The target is the glycine cleavage system H protein from Pezizomycotina.

Target sequence: MSAAAIRVFTSLRRQAKKYTEEHEWIEVAGDGKTATIGITEYAANALGDVVFVELPAADTDVAAGETIGAVESVKSASDILCPVTGKIVEANTKLEESPKVINESPEEKGWFAKIELADPTELEGLMEKEVYLAKVEEADVES

Starting minibinder: PLYSPAEKREYITQLILVIEMNERALEDHKRFLRENPGASPEERAASKKKIAFIKRRIPKHFTQLIKVIND

Co-folded model of the target and the binder:
């Protein structure tokens, strides 16, 4: 298998999203060194129409569990906690101009920040999609 | 301009509502701390944390509101 074929294959097998109990998702890039963070569709739906987004500054060092920003609607507000320890390398500044992108595409175009991972082993403590969805569905039945 | 006139009016309205909601929440937490001196350390810490987060965001809401008004 050639080096080019290996890179295409690896890119197509990008790691699946991992989830937190606070309704954040994280998706590691094909390079294994950076990751994208956002809020789940469930969180976006619970918020309603998003009006304001507080983004982290680039080049900011953050610890796992640290607040990196917030998403607000007229209905409620949610602090965004960083799932992992690392350095913020980019924030999605489009959200400042068009916060509704979070509602329209929370797990794709509505990404919040990109982070350079300091400790990839922290991902092992996060939920897979199926576990996260089961927890969310269980909470909805009991509420 | 980033917004049509209709979008601008709607966004201004939503930002004002968010500001009012946060100012009300801020006062509620301050009142909780003032009126509940016997509250647990955990309850007091949670309210103080919310106060800090709200105080951080309100100036940013006004900055965004001014940007939208001047669009």
């Amino acid at each position: 298998m050639s080096a080019a074929a290996i890179r295409v294959f690896t890119s197509l097998r990008r790691q699946a999203k991992k989830y937190t109990e606070e309704h954040e998702w994280i998706e590691v890039a094909g390079d294994g060194k950076t990751a994208t963070i956002g809020i789940t569709e469930y969180a976006a739906n619970a918020l309603g129409d998003v009006v304001f987004v507080e983004l982290p500054a680039a080049d900011t060092d953050v610890a796992a569990g640290e607040t990196i920003g917030a998403v607000e609607s007229v209905k409620s507000a949610s602090d965004i906690l960083c799932p992992v320890t690392g350095k913020i390398v980019e924030a999605n500044t489009k959200l400042e101009e068009s916060p509704k992108v979070i509602n329209e595409s929370p797990e794709e175009k509505g990404w919040f920040a990109k982070i350079e991972l300091a400790d990839p082993t922290e991902l092992e403590g996060l939920m897979e999609k199926e576990v996260y969805l089961a927890k969310v569905e269980e909470a909805d039945v009991e509420s | 301009p980033l917004y049509s006139p209709a979008e601008k009016r709607e966004y201004i309205t939503q930002l004002i509502l968010v500001i009012e909601m946060n100012e009300r929440a801020l006062e509620d937490h301050k009142r909780f701390l003032r009126e509940n001196p016997g509250a647990s350390p955990e309850e007091r810490a949670a309210s103080k944390k919310k106060i800090a987060f709200i105080k951080r965001r309100i100036p940013k809401h006004f900055t965004q509101l001014i940007k939208v008004i001047n669009d």

Every structure and change in binding described here is a computer prediction, and none comes from an experiment.

## Glutamate at 64

What does Q64E do to the starting design, our first parent? The binder's Gln64, on helix 2, rests against the target's Phe52 and hydrogen-bonds to the backbone of its Glu96.

Predicted binding is much weaker, and the model cannot place the binder reliably. Glutamate lacks the amide's hydrogen bond donor and brings negative charge toward an acidic residue, either of which could be responsible.

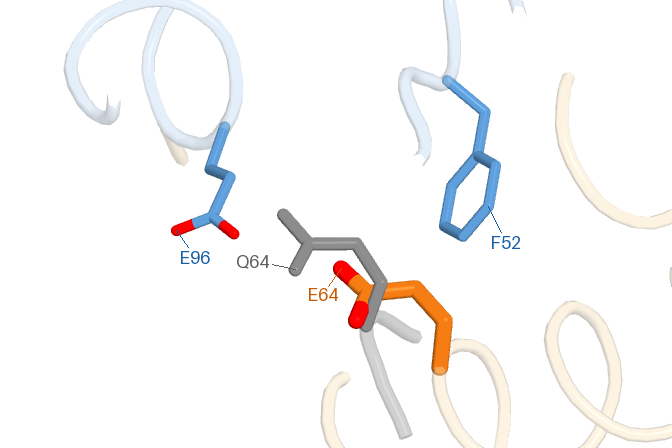
Q64E beside the target's Phe52 and Glu96, with the old side chain in gray, the new one in orange and target residues in blue. In every panel, a dashed line is a polar contact in that particular model; only those that persist from model to model count as bonds in the text.

## Glutamate at 11

How does Y11E fare on helix 1? The binder's Tyr11 lies against the target's Val51 and hydrogen-bonds to its backbone.

This design ranks far worse than the parent, with no convincing bound arrangement. A shorter, charged side chain probably can neither cover the valine nor replace the tyrosine's hydrogen bond.

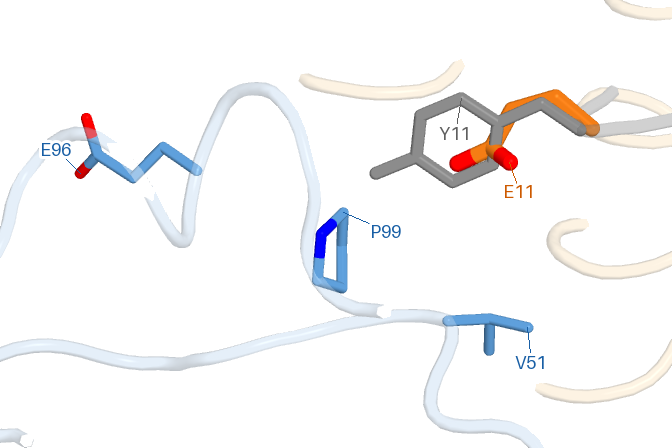
Y11E with the target's Val51, Glu96 and Pro99.

## Tryptophan at 61

What happens with H61W? On helix 2, the binder's His61 touches the target's Phe52 and hydrogen-bonds to its Glu72.

The predicted effect is strongly negative, and the binder's position becomes uncertain. The larger ring may not fit where histidine reaches both partners.

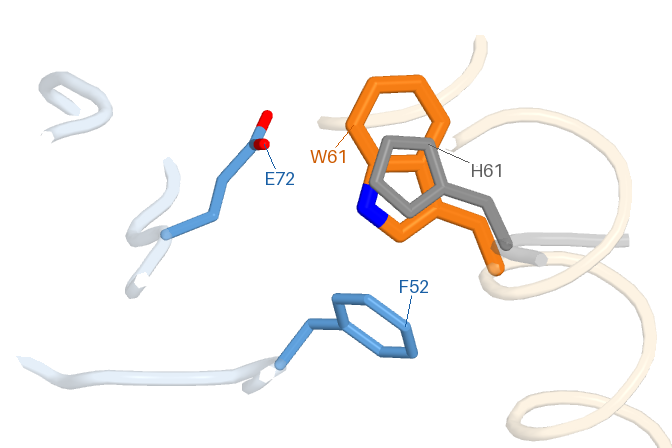
H61W with the target's Phe52 and Glu72.

## Alanine at 22

Does N22A change anything? The binder's Asn22, on helix 1, makes a hydrogen bond to the target's Glu72.

By the model, the design is much less likely to bind, and no dependable complex emerges. Alanine cannot form that bond, which suggests that Glu72 needs a polar partner here.

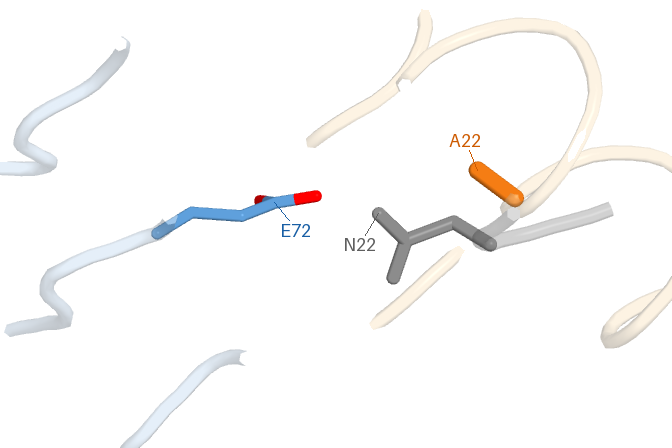
N22A near the target's Glu72.

## Asparagine at 56, isoleucine at 60

What comes of R56N+K60I? The binder's Arg56 and Lys60, both on helix 2, form salt bridges with the target's Glu54. Arg56 also presses against that glutamate, and Lys60 against the target's Phe52.

The pair badly underperforms in silico, leaving the binding mode unresolved. Stripping positive charge from around Glu54 is a plausible cause, though this design cannot separate the two mutations.

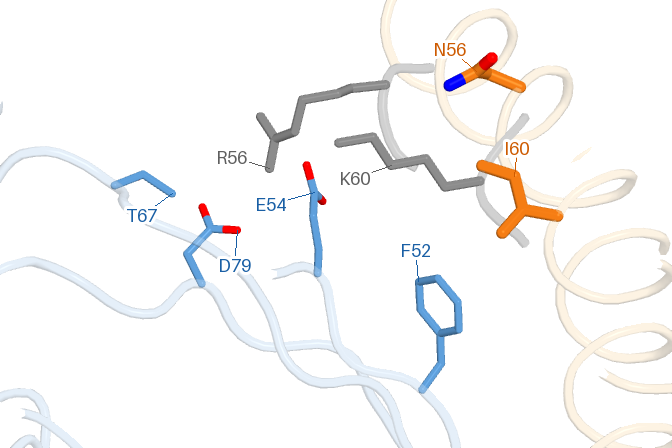
R56N+K60I with the target's Phe52, Glu54, Thr67 and Asp79.

## Arginine at 21

How does the interface respond to M21R? The binder's Met21, on helix 1, leans on Ser76 in a target loop.

Predicted binding is much stronger, and this design becomes the parent. Arg21 keeps the Ser76 contact, forms a salt bridge with the target's Glu72, and hydrogen-bonds to the backbone of Ser73, Val74 and Ser76. The binder's Arg57 also shifts, gaining a salt bridge to the target's Glu54 and no longer lying against Glu72. Arginine's broad, donor-rich tip seems well suited to a loop that offers backbone oxygens beside an acid.

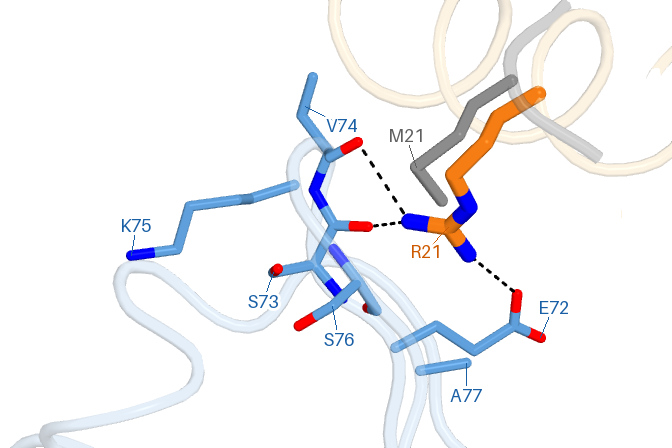
M21R with the target stretch from Glu72 to Ala77.

## Alanine at 17

What follows from L17A? The binder's Leu17, on helix 1, touches the target's Val74.

The design ranks about level with the parent, which stays in place. Ala17 still reaches Val74, so leucine's extra bulk appears to add little.

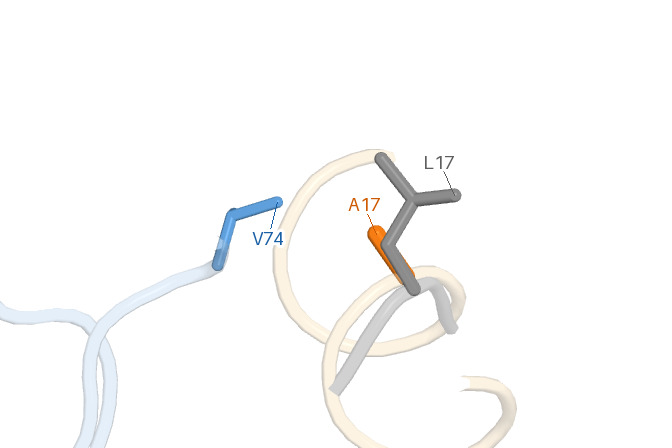
L17A beside the target's Val74.

## Lysine at 21, arginine at 60

What if the basic residues trade identities in R21K+K60R? The binder's Arg21 holds the target's Glu72 and the neighboring loop, while its Lys60 contacts the target's Phe52 and Glu54.

The predicted effect is large and negative. Lys21 keeps the Glu72 salt bridge and the Ser73 backbone bond and touches Val74, but the backbone bonds to Val74 and Ser76 disappear. Arg60 retains lysine's partners, while the binder's Arg57 stops resting against Glu54. The looser hold on the loop is the likeliest explanation, although neither mutation is tested alone.

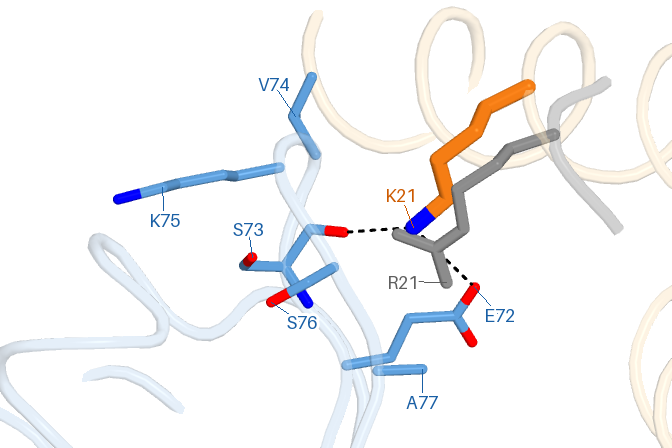
R21K with the target stretch from Glu72 to Ala77.

## Glutamate at 14, arginine at 64

Where does Q14E+Q64R lead? The binder's Gln14, on helix 1, touches the target's Val51 and Val74, and its Gln64 meets the target's Phe52 and the Glu96 backbone.

This design outperforms the parent in silico, and both mutations are carried forward. Glu14 keeps the valine contacts and gains a salt bridge to the target's Lys100, though it also sits near the target's like-charged Asp49. Arg64 preserves glutamine's interactions and lies along the target's Glu96 and Glu97. Better charge matching may explain the gain, in keeping with the poor showing of Q64E, but neither mutation can claim it alone.

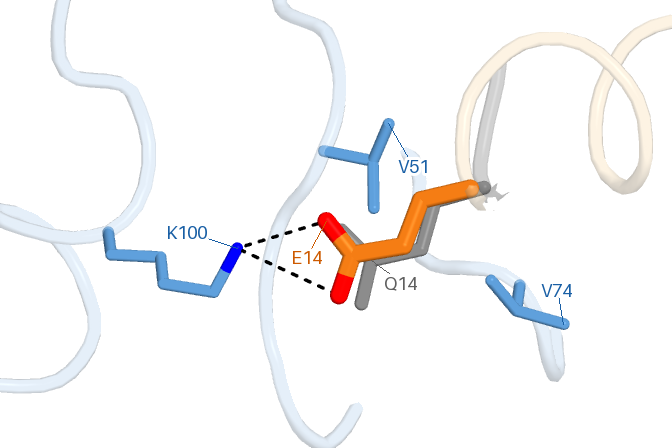
Q14E with the target's Val51, Val74 and Lys100.

## Methionine at 17, lysine at 57

What is the effect of L17M+R57K? The binder's Leu17 touches the target's Val74. Its Arg57, on helix 2, lies across the target's Glu54 and Ala70 and forms a salt bridge with Asp79.

Predicted binding is far weaker. Met17 still touches Val74, but Lys57 pairs with the target's Glu72 in place of arginine's partners. Farther away, the binder's Leu2 and Tyr3 lose the target's Glu97, and its Tyr11 loses a contact with the target's Pro99. Since position 17 tolerates alanine, the lysine is the more likely cause, though that remains an inference.

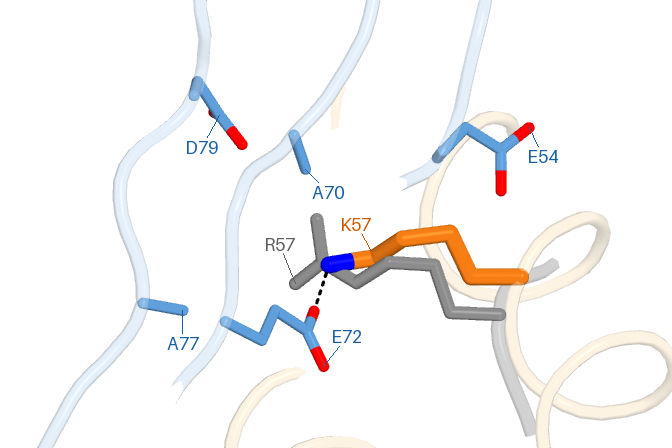
R57K with the target's Glu54, Ala70, Glu72, Ala77 and Asp79.

## Leucine at 21, tryptophan at 57

How does R21L+R57W compare? The binder's Arg21 engages the target's Glu72 and the loop through Lys75 and Ser76, while its Arg57 meets the target's Glu54, Ala70 and Asp79.

The design ranks far below the parent, and the model finds no trustworthy placement. Both replacements are hydrophobic and uncharged, so they probably leave this acidic surface poorly matched. Their separate contributions are unknown.

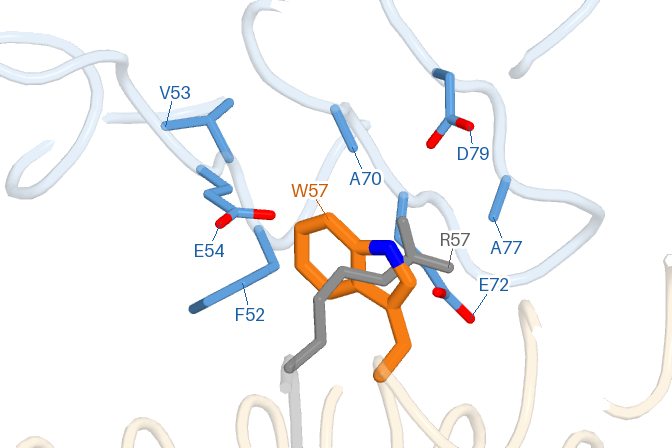
R57W among target residues including Glu54, Ala70, Glu72 and Asp79.

## Isoleucine at 60

What does K60I do on its own? The binder's Lys60 runs alongside the target's Phe52 and forms a salt bridge with its Glu54.

By the model, binding becomes much less likely, with no settled complex. Isoleucine is hydrophobic enough for a phenylalanine neighbor but offers Glu54 no charge. This mutation could therefore have been enough to account for the R56N+K60I result.

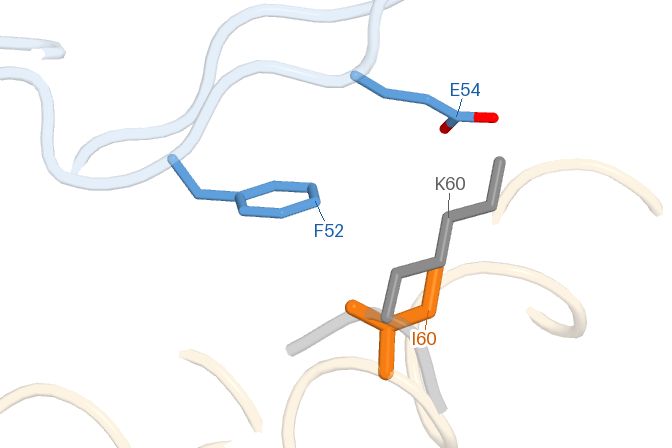
K60I with the target's Phe52 and Glu54.

## Glutamate at 45

Does A45E make a difference? The binder's Ala45 sits on helix 2 and has no consistent contact with the target.

Predicted binding is essentially unchanged, and the mutation is not kept. Glu45 makes no lasting contact either, so its charge is presumably too distant to matter.

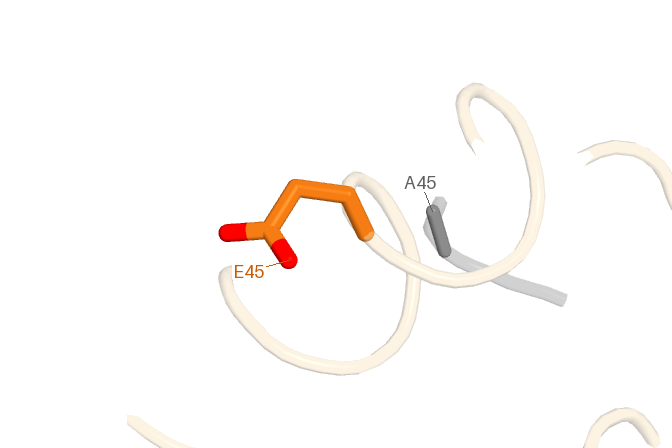
A45E, with no target residue close enough to be drawn.

## Leucine at 22

What about N22L? In the current parent, the binder's Asn22 still hydrogen-bonds to the target's Glu72.

The design underperforms by a wide margin in silico, and its docking is uncertain. Leucine is close to asparagine in size yet fares poorly, as alanine does, which points to the hydrogen bond as the important feature.

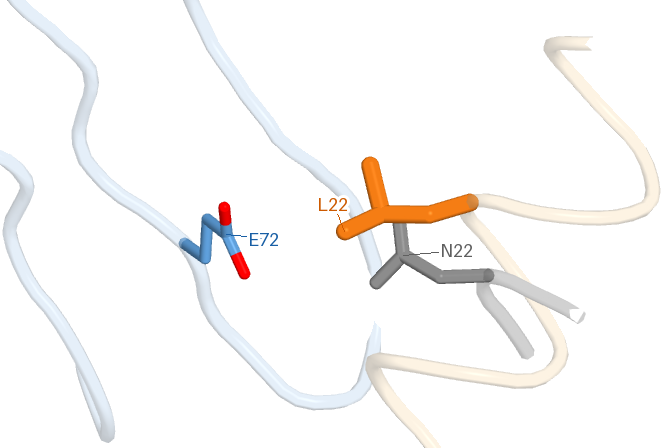
N22L near the target's Glu72.

## Leucine at 11, glutamate at 61

How does Y11L+H61E turn out? The binder's Tyr11 now contacts the target's Val51 and Pro99 and hydrogen-bonds to the backbone of Val51 and Glu96. Its His61 touches the target's Phe52 and bonds to Glu72.

The predicted effect is sharply negative. Leu11 only grazes Val51, and Glu61 sits against the like-charged Glu72. The interface shifts too: the binder's Phe53 picks up the target's Ala77 and Ser78, and its Arg56 pairs with Asp79. Meanwhile, the binder's Tyr3, Val18 and Arg21 lose their respective links to the target's Glu97, Val51 and Glu72. Lost tyrosine contacts and charge repulsion could both contribute.

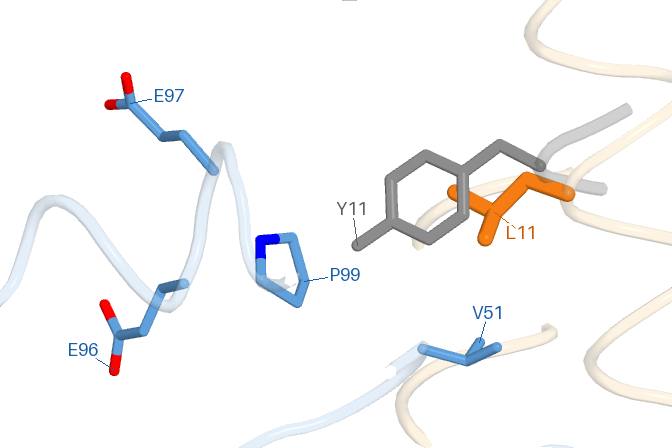
Y11L with the target's Val51, Glu96, Glu97 and Pro99.

## Asparagine at 53

What results from F53N? The binder's Phe53, on helix 2, rests on Thr67 in a target loop.

The design ranks better and becomes the parent. Asn53 gives up Thr67 and only brushes the target's Asp79, so the contacts do not explain the gain. A small polar residue may simply suit these polar surroundings better than an aromatic ring.

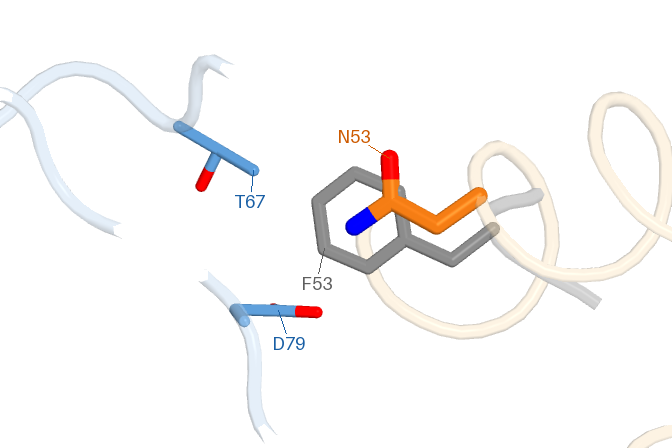
F53N with the target's Thr67 and Asp79.

## Asparagine at 57

What does R57N bring? The binder's Arg57 lies against the target's Glu54 and Ala70, with salt bridges to Glu54 and Asp79.

Predicted binding is much weaker, and the model cannot settle on a bound orientation. Short, neutral asparagine is unlikely to span those acids. Alongside the lysine and tryptophan designs, this suggests that arginine's reach, shape and charge matter together.

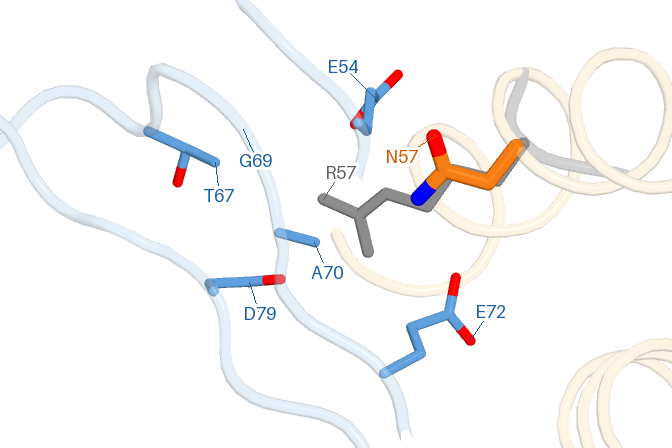
R57N laid onto the parent's pose, with target residues including Glu54, Ala70, Glu72 and Asp79.

## What this target wants

The best design carries Q14E+M21R+F53N+Q64R. It ranks far better than the starting binder, and its interface is predicted with confidence.

Final sequence: PLYSPAEKREYITELILVIERNERALEDHKRFLRENPGASPEERAASKKKIANIKRRIPKHFTRLIKVIND

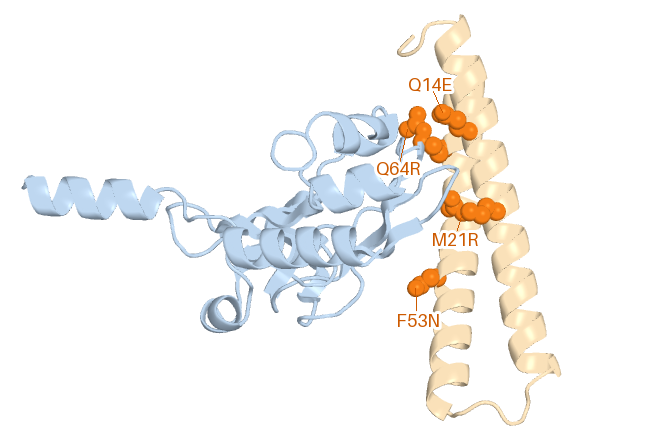
The final complex, with the target in pale blue, the binder in pale orange and the side chains that differ from the start as orange spheres.

The predictions favor positive charges and hydrogen bond donors facing the target's acids. Arginine at binder position 21 gives the clearest gain, apparently by joining the target's Glu72 to the adjacent loop backbone. The binder's Asn22 and His61 also bond to Glu72, while its Arg57 spans the target's Glu54 and Asp79. Its Lys60, accompanied by Arg56, supplies further charge at Glu54.

The target's Val51, Phe52 and Val74 provide the hydrophobic footing, met by the binder's Leu15 and Val18 and by residues that pair nonpolar contact with a polar bond: Tyr11, Lys60 and His61. Glutamate at binder position 14, near the target's Lys100, and arginine at 64, near its Glu96, are favored as a pair. Position 53 does better with asparagine than phenylalanine, and positions 17 and 45 tolerate the single changes tried.

The model disfavors nonpolar replacements at binder positions 22 and 60, tryptophan at 61, glutamate at 11 or 64, and asparagine at 57. Evidence from paired mutations also argues against an acid at 61 and against treating lysine as a substitute for arginine at 21 or 57.